Scientist: The target is a bacterial DUF4325 domain-containing protein, possibly just one domain of it: MDEVKKSVYQIVGNPVCVEADDGMKVYAVLKEFLDHNQTVSLSFLNVEMLTSAFLNTAIGLLYKDYPEEIIKRYVKLEDMQPTDAELLKRVVNTAKLYYKDPERMKKSVKAILGEE

The starting binder is a nanobody: QVQLVESGGGLVQAGGSLRLSCAASGSIFGINLMGWYRQAPGKQRELVAVILAGFGPFYADSVEGRSTISSDNAKNTVYLQLSSLKPEDTAVYYCNARLDDYDPATGEGDYWGQGTQVTVSS

Modelled complex:
Amino acid sequence: MDEVKKSVYQIVGNPVCVEADDGMKVYAVLKEFLDHNQTVSLSFLNVEMLTSAFLNTAIGLLYKDYPEEIIKRYVKLEDMQPTDAELLKRVVNTAKLYYKDPERMKKSVKAILGEE
Amino acid sequence: QVQLVESGGGLVQAGGSLRLSCAASGSIFGINLMGWYRQAPGKQRELVAVILAGFGPFYADSVEGRSTISSDNAKNTVYLQLSSLKPEDTAVYYCNARLDDYDPATGEGDYWGQGTQVTVSS
């Protein structure tokens, strides 16, 4: 099955990817591929700024609607800078807790915020 | 840098309600979470509620069911609606914002408001 490539920059229309609403545009594109069992490669080329607010919807929201193994099978990410890839790892870990394990999320948030 | 301005505190009767506001300005796009803590006299500061940007709200057990946190992204403002207030809710309420680059070792990326007093009379 041939890989289709999509550009974050082209989907958003802006190299500054900082808002959750713009992340929803990326989510909607990825959802179409996932709903049809199709592989997509998402490129971050020409993205100049990424935030967790954007990534929490663009990628993180997939973990609400799809099993992790399905996301990993069909969604491939390319052209991320190392610091952005580290931010994405944190986004994915938080999304898995927030949507799938709310009791562990409570403990993690309290520890991060200095409650425990 | 991020600046946080709180408002809405005051004196209220037990069983009453208050709405706290926190407006953020400055380098706001990197904010990962915003929310509210409180500190009563002689007690440690404790979490009340936060909004995780792009995800949603998270509440401490002590206020679950009696509080609602919300945001107005157009105004970069977070609100905390407190209802069914008890004298035990008397505290200084602080707004907090944390950035994506928050470093717990140095405290960099962690911003706090000045605090607003909430006093609940019996």

Where do they meet?

Colleague: On a mostly helical surface. The binder's CDR2 lies against target Ala53, Asn56 and the stretch from Thr94 to Val109. CDR3 reaches target Ser52, Leu87, Arg90 and Leu113, while CDR1 and the framework add further contacts. Numbering is sequential along each chain, not an antibody scheme. All structures and binding effects here are inferred by computation, not observed. Each mutant is compared with the baseline, the best design so far.

Scientist: What does binder leucine 52 to isoleucine do?

Colleague: Predicted binding is stronger, so Ile52 joins the baseline. In CDR2, leucine rests against target Tyr98, whereas isoleucine only grazes target Asn56 and Met105. Binder Asp61 also loses its salt bridge to target Lys110. These contacts don't explain the gain, though branching nearer the backbone may help shape the loop.

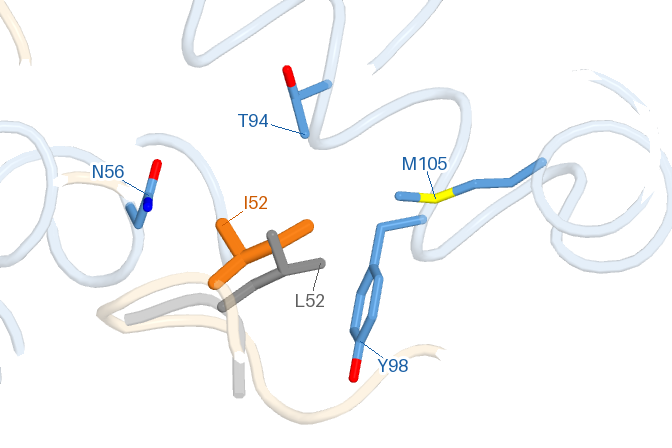
Leucine 52 to isoleucine near target Asn56, Thr94, Tyr98 and Met105, with the old side chain gray, the new one orange and target residues blue. Each close-up shows one of several predicted models, with close polar atoms joined by dashes; the discussion ignores those that don't recur across predictions.

Scientist: And glycine 56 to valine, in the same loop?

Colleague: That is computed to be very unfavorable. Glycine just brushes target Tyr98, and the mutant has no reliable placement on the target. Glycine allows backbone angles that other residues resist, and this loop may need them.

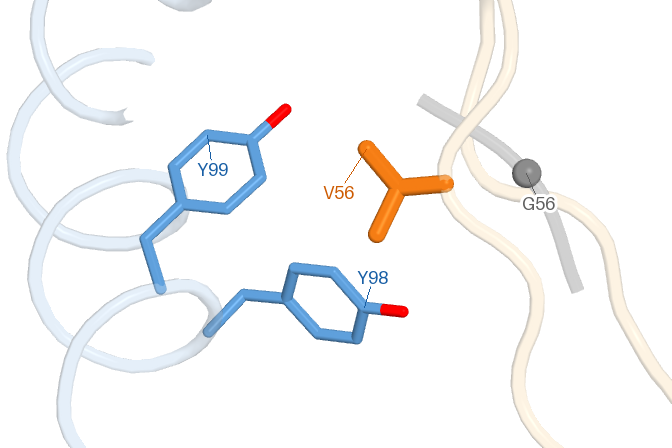
Glycine 56 to valine beside target Tyr98 and Tyr99.

Scientist: What about glycine 54 to proline?

Colleague: Predicted binding is far weaker, with no dependable binding arrangement. This CDR2 glycine lies lightly against target Ala20, Ala53, Asn56, Thr57 and Tyr99. Proline adds bulk and restricts the backbone where there may be little room.

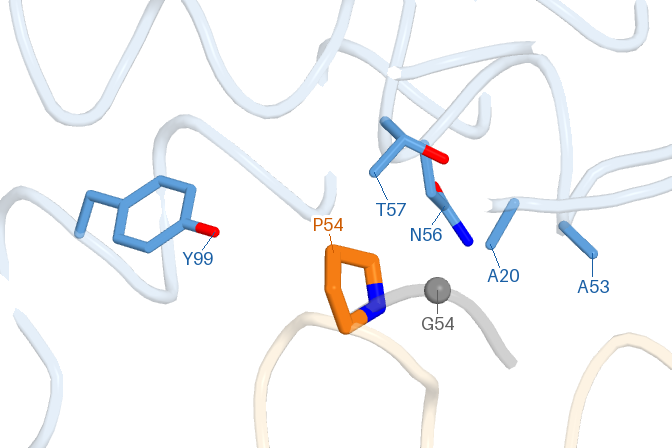
Glycine 54 to proline among target Ala20, Ala53, Asn56, Thr57 and Tyr99.

Scientist: How does glycine 56 to arginine fare?

Colleague: It is computed to be strongly unfavorable. The light touch on target Tyr98 gives way to an uncertain complex. Arginine and valine differ greatly, which suggests that losing glycine is the trouble.

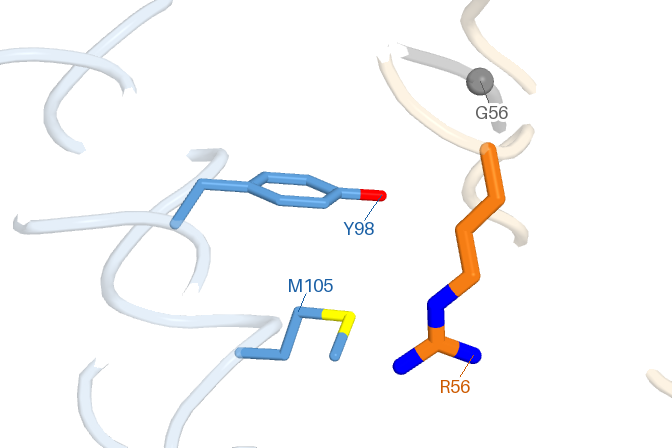
Glycine 56 to arginine near target Tyr98 and Met105.

Scientist: Next, phenylalanine 55 to tyrosine?

Colleague: Predicted binding is much weaker. This CDR2 phenylalanine nestles among target Asn56, Gly60, Thr94, Ala95, Tyr98 and Tyr99, but the mutant finds no convincing fit. The pocket may lack space or a hydrogen-bond partner for the added hydroxyl.

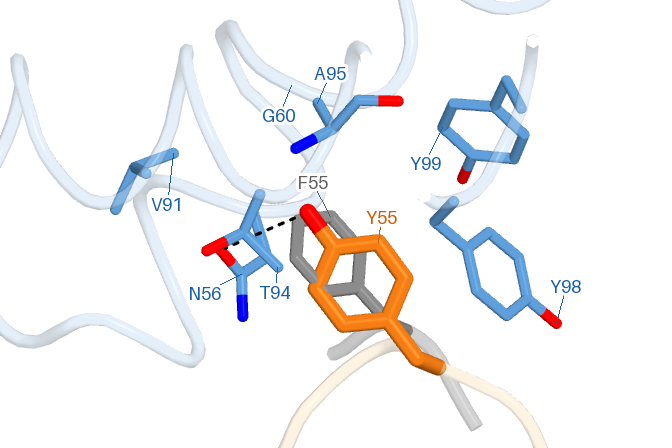
Phenylalanine 55 to tyrosine among target Asn56, Gly60, Thr94, Ala95, Tyr98 and Tyr99.

Scientist: In CDR3, what happens with arginine 98 to histidine?

Colleague: The mutation is computed to be highly unfavorable, leaving the binder's position unresolved. Arginine lies against target Leu113. Histidine is shorter and mostly neutral, so reach or charge could be what is missing.

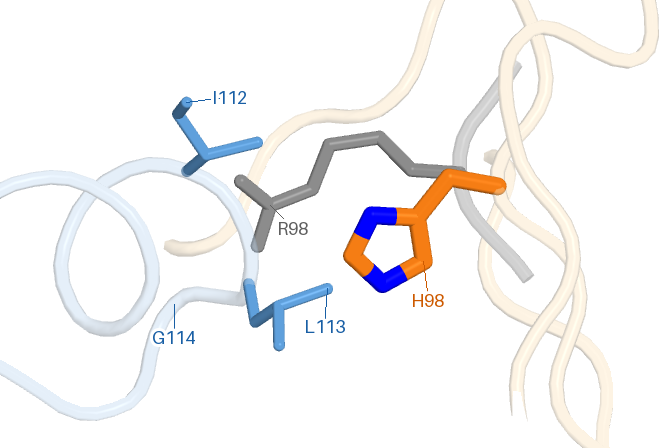
Arginine 98 to histidine near target Ile112, Leu113 and Gly114.

Scientist: And arginine 98 to tyrosine?

Colleague: Predicted binding is again far weaker, and no trustworthy complex emerges. A ring could in principle cover target Leu113, but neither aromatic replacement stands in for arginine. I infer a need for a flexible, positive side chain.

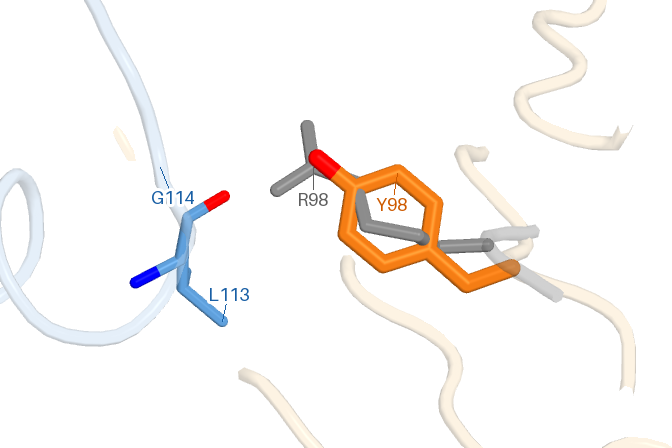
Arginine 98 to tyrosine, laid onto the earlier design's pose, near target Leu113 and Gly114.

Scientist: What does tyrosine 102 to aspartate do?

Colleague: It is computed to be very unfavorable, with no secure placement. This CDR3 tyrosine has no consistent contact with the target in the baseline, so contacts don't explain it. The ring may support the loop, or another negative charge may disturb it.

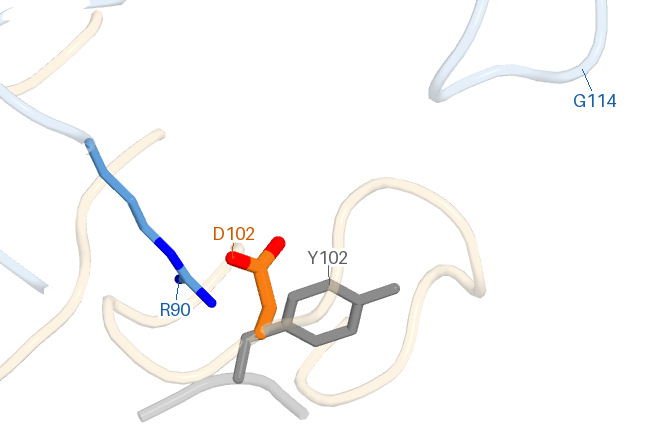
Tyrosine 102 to aspartate near target Arg90 and Gly114.

Scientist: In CDR1, how about asparagine 32 to tryptophan?

Colleague: Predicted binding is weaker. Asparagine's hydrogen bond to target Ser52 is exchanged for ring contacts with target Arg90 and Ile112. The backbone hydrogen bond to target Tyr98 moves from binder Pro57 to Gly56, and binder Phe55 loses touch with target Gly60. The bulky ring seems to nudge CDR2 out of place.

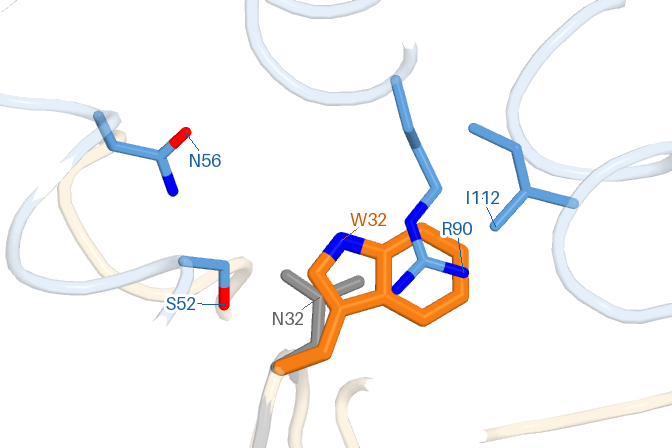
Asparagine 32 to tryptophan near target Ser52, Asn56, Arg90 and Ile112.

Scientist: Then aspartate 100 to threonine?

Colleague: That is computed to be strongly unfavorable. This CDR3 aspartate hydrogen-bonds to the side chain and backbone of target Ser52, contacts target Leu87, and bonds through its own backbone to target Arg90. The mutant has no reliable pose, probably because threonine cannot replace the carboxylate as a hydrogen-bond acceptor.

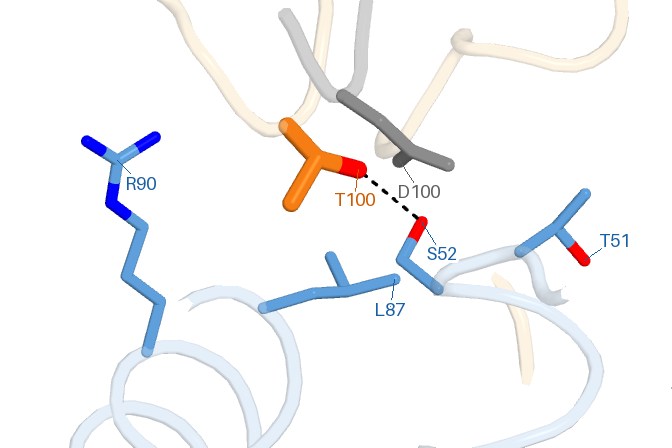
Aspartate 100 to threonine near target Thr51, Ser52, Leu87 and Arg90.

Scientist: What about glycine 54 to aspartate?

Colleague: Predicted binding is much weaker, and the complex is uncertain. Where glycine skims target Ala20, Ala53 and their neighbors, aspartate would likely crowd the surface and bury a charge.

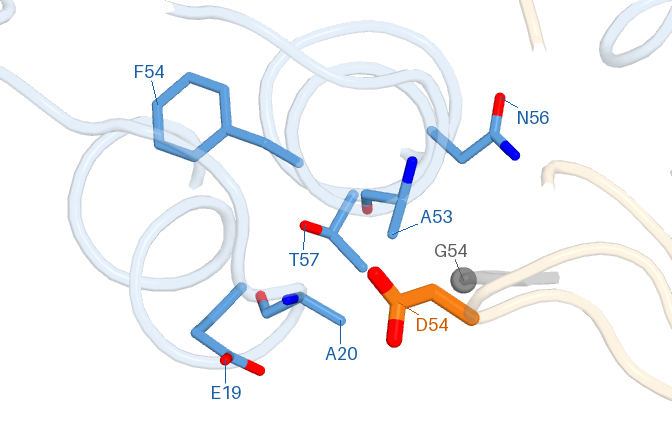
Glycine 54 to aspartate, laid onto the earlier design's pose, near target Ala20, Ala53, Asn56 and Thr57.

Scientist: And phenylalanine 55 to methionine?

Colleague: Predicted binding is far stronger, and Met55 joins Ile52 in the baseline. Methionine keeps the contacts with target Asn56, Thr94, Ala95, Tyr98 and Tyr99, giving up only Gly60. A slimmer, flexible hydrophobic chain probably fits this pocket more easily than a rigid ring, which agrees with the tyrosine result.

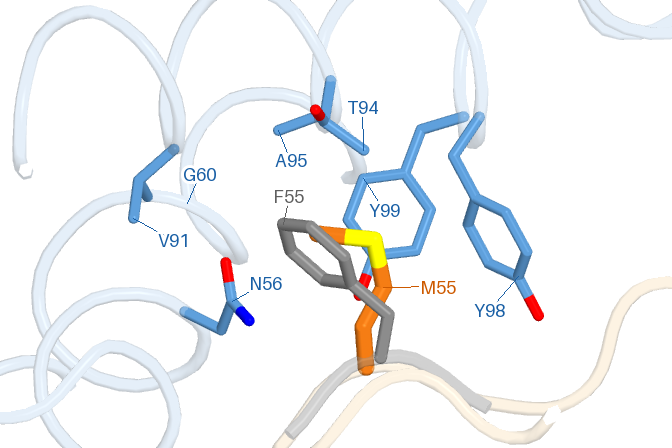
Phenylalanine 55 to methionine among target Asn56, Gly60, Thr94, Ala95, Tyr98 and Tyr99.

Scientist: What comes of proline 57 to glycine?

Colleague: It is computed to be unfavorable. Either residue at this CDR2 position makes a backbone hydrogen bond to target Tyr98. Binder Arg98 gains a hydrogen bond to the backbone of target Ile112, while binder Phe29 leaves target Met49 and Thr51. The contacts give no clear cause, but proline's stiffness may hold the loop ready to bind.

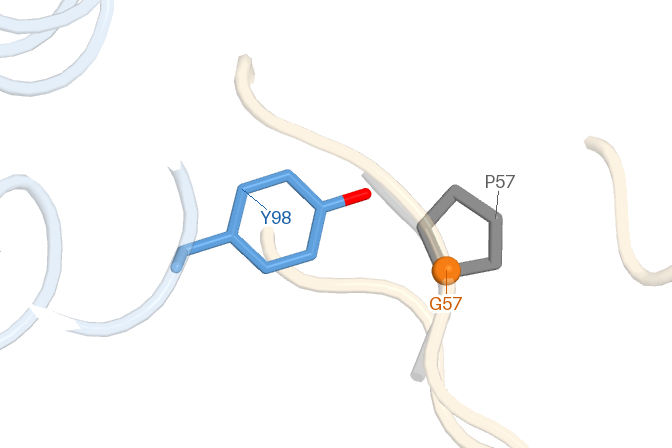
Proline 57 to glycine beside target Tyr98.

Scientist: How about its neighbor, phenylalanine 58 to alanine?

Colleague: Predicted binding is about the same, and the baseline keeps Phe58. The ring lies on target Tyr98, Met105, Lys106 and Leu113, while alanine touches Val109. Binder Phe29 again leaves target Met49 and Thr51, and binder Asp61 loses its salt bridge to target Lys106. Apparently a broad contact need not be an essential one.

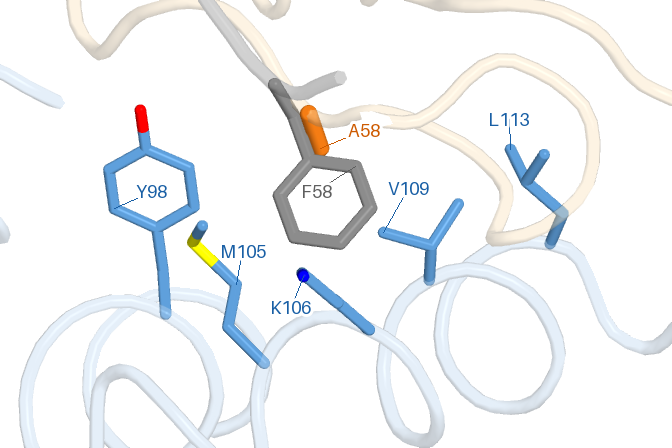
Phenylalanine 58 to alanine near target Tyr98, Met105, Lys106, Val109 and Leu113.

Scientist: What does glycine 54 to tyrosine do?

Colleague: It is computed to be highly unfavorable. The ring presses on target Ala20 and Ala53, but glycine's light contacts with target Asn56 and Thr57 disappear. Taken with proline and aspartate, this suggests there is little room for a side chain.

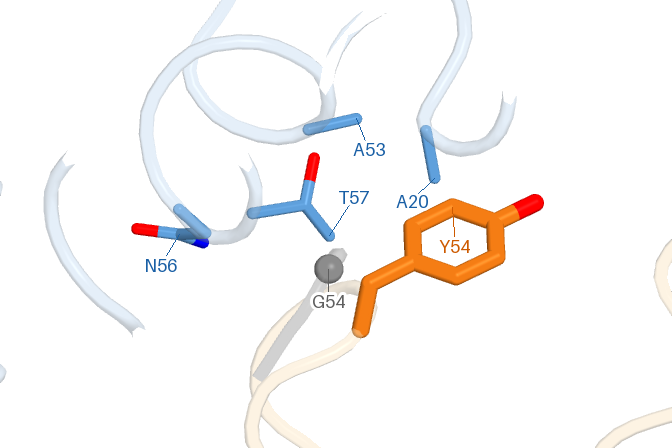
Glycine 54 to tyrosine near target Ala20, Ala53, Asn56 and Thr57.

Scientist: And glycine 56 to leucine?

Colleague: Predicted binding is far weaker. Leucine goes beyond glycine's slight touch, lying against target Tyr98 and bonding to it through the backbone. Binder Leu33 gains target Leu113, and binder Phe29 loses target Thr51. The added contacts don't account for the drop, but a need for glycine's backbone freedom would fit valine, arginine and leucine alike.

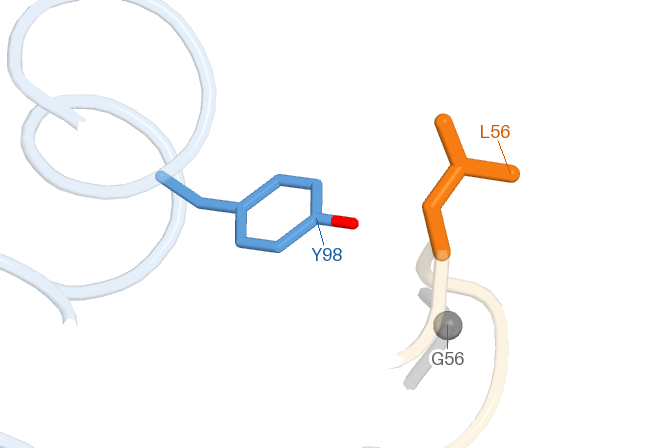
Glycine 56 to leucine beside target Tyr98.

Scientist: What about asparagine 32 to glycine?

Colleague: The mutation is computed to be favorable, and Gly32 enters the baseline. The hydrogen bond to target Ser52 fades to a light touch. Binder Leu33 now meets target Leu113, binder Arg98 forms a salt bridge with target Glu115, and binder Tyr102 reaches target Gly114. Binder Phe29 releases target Met49 and Thr51, and binder Phe58 releases target Lys106. Removing the side chain may let the target's C-terminal end settle against the binder, where tryptophan's bulk seemed to interfere.

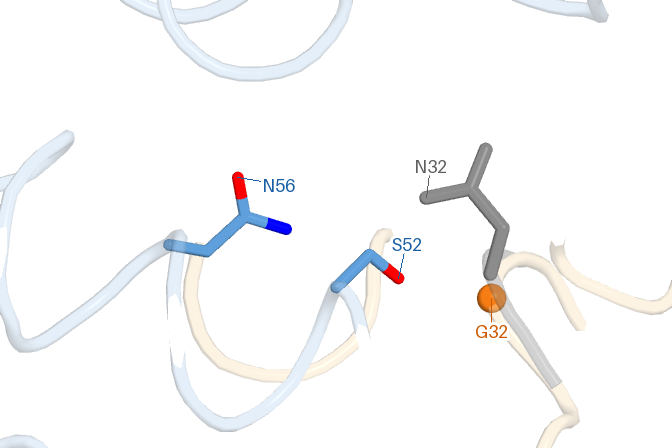
Asparagine 32 to glycine near target Ser52 and Asn56.

Scientist: Which design is best overall?

Colleague: The one combining Gly32, Ile52 and Met55. Its predicted binding is far stronger than the starting nanobody's, and its interface is modelled with confidence.

Its sequence is: QVQLVESGGGLVQAGGSLRLSCAASGSIFGIGLMGWYRQAPGKQRELVAVIIAGMGPFYADSVEGRSTISSDNAKNTVYLQLSSLKPEDTAVYYCNARLDDYDPATGEGDYWGQGTQVTVSS

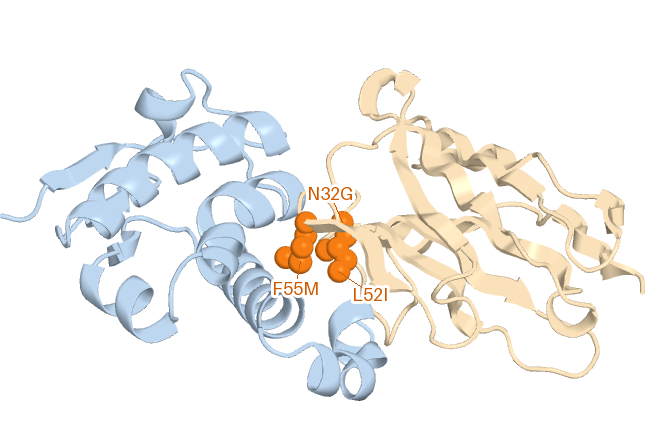
The final complex, with the target pale blue, the binder pale orange and side chains that differ from the start as orange spheres.

Scientist: So what does this target want from a binder?

Colleague: The predictions favor a compact CDR2 that places a flexible hydrophobic side chain, methionine at 55, among target Asn56, Thr94, Ala95, Tyr98 and Tyr99. Around it they favor glycines at 54 and 56, isoleucine at 52 and proline at 57, while the ring at 58 seems dispensable. In CDR3 they favor aspartate at 100 for target Ser52, arginine at 98 for target Leu113 and Glu115, and tyrosine over aspartate at 102. In CDR1, position 32 does best as glycine. They argue against side chains at 54 or 56, tyrosine at 55, rings at 98, threonine at 100 and bulk at 32, even where a mutation adds contacts.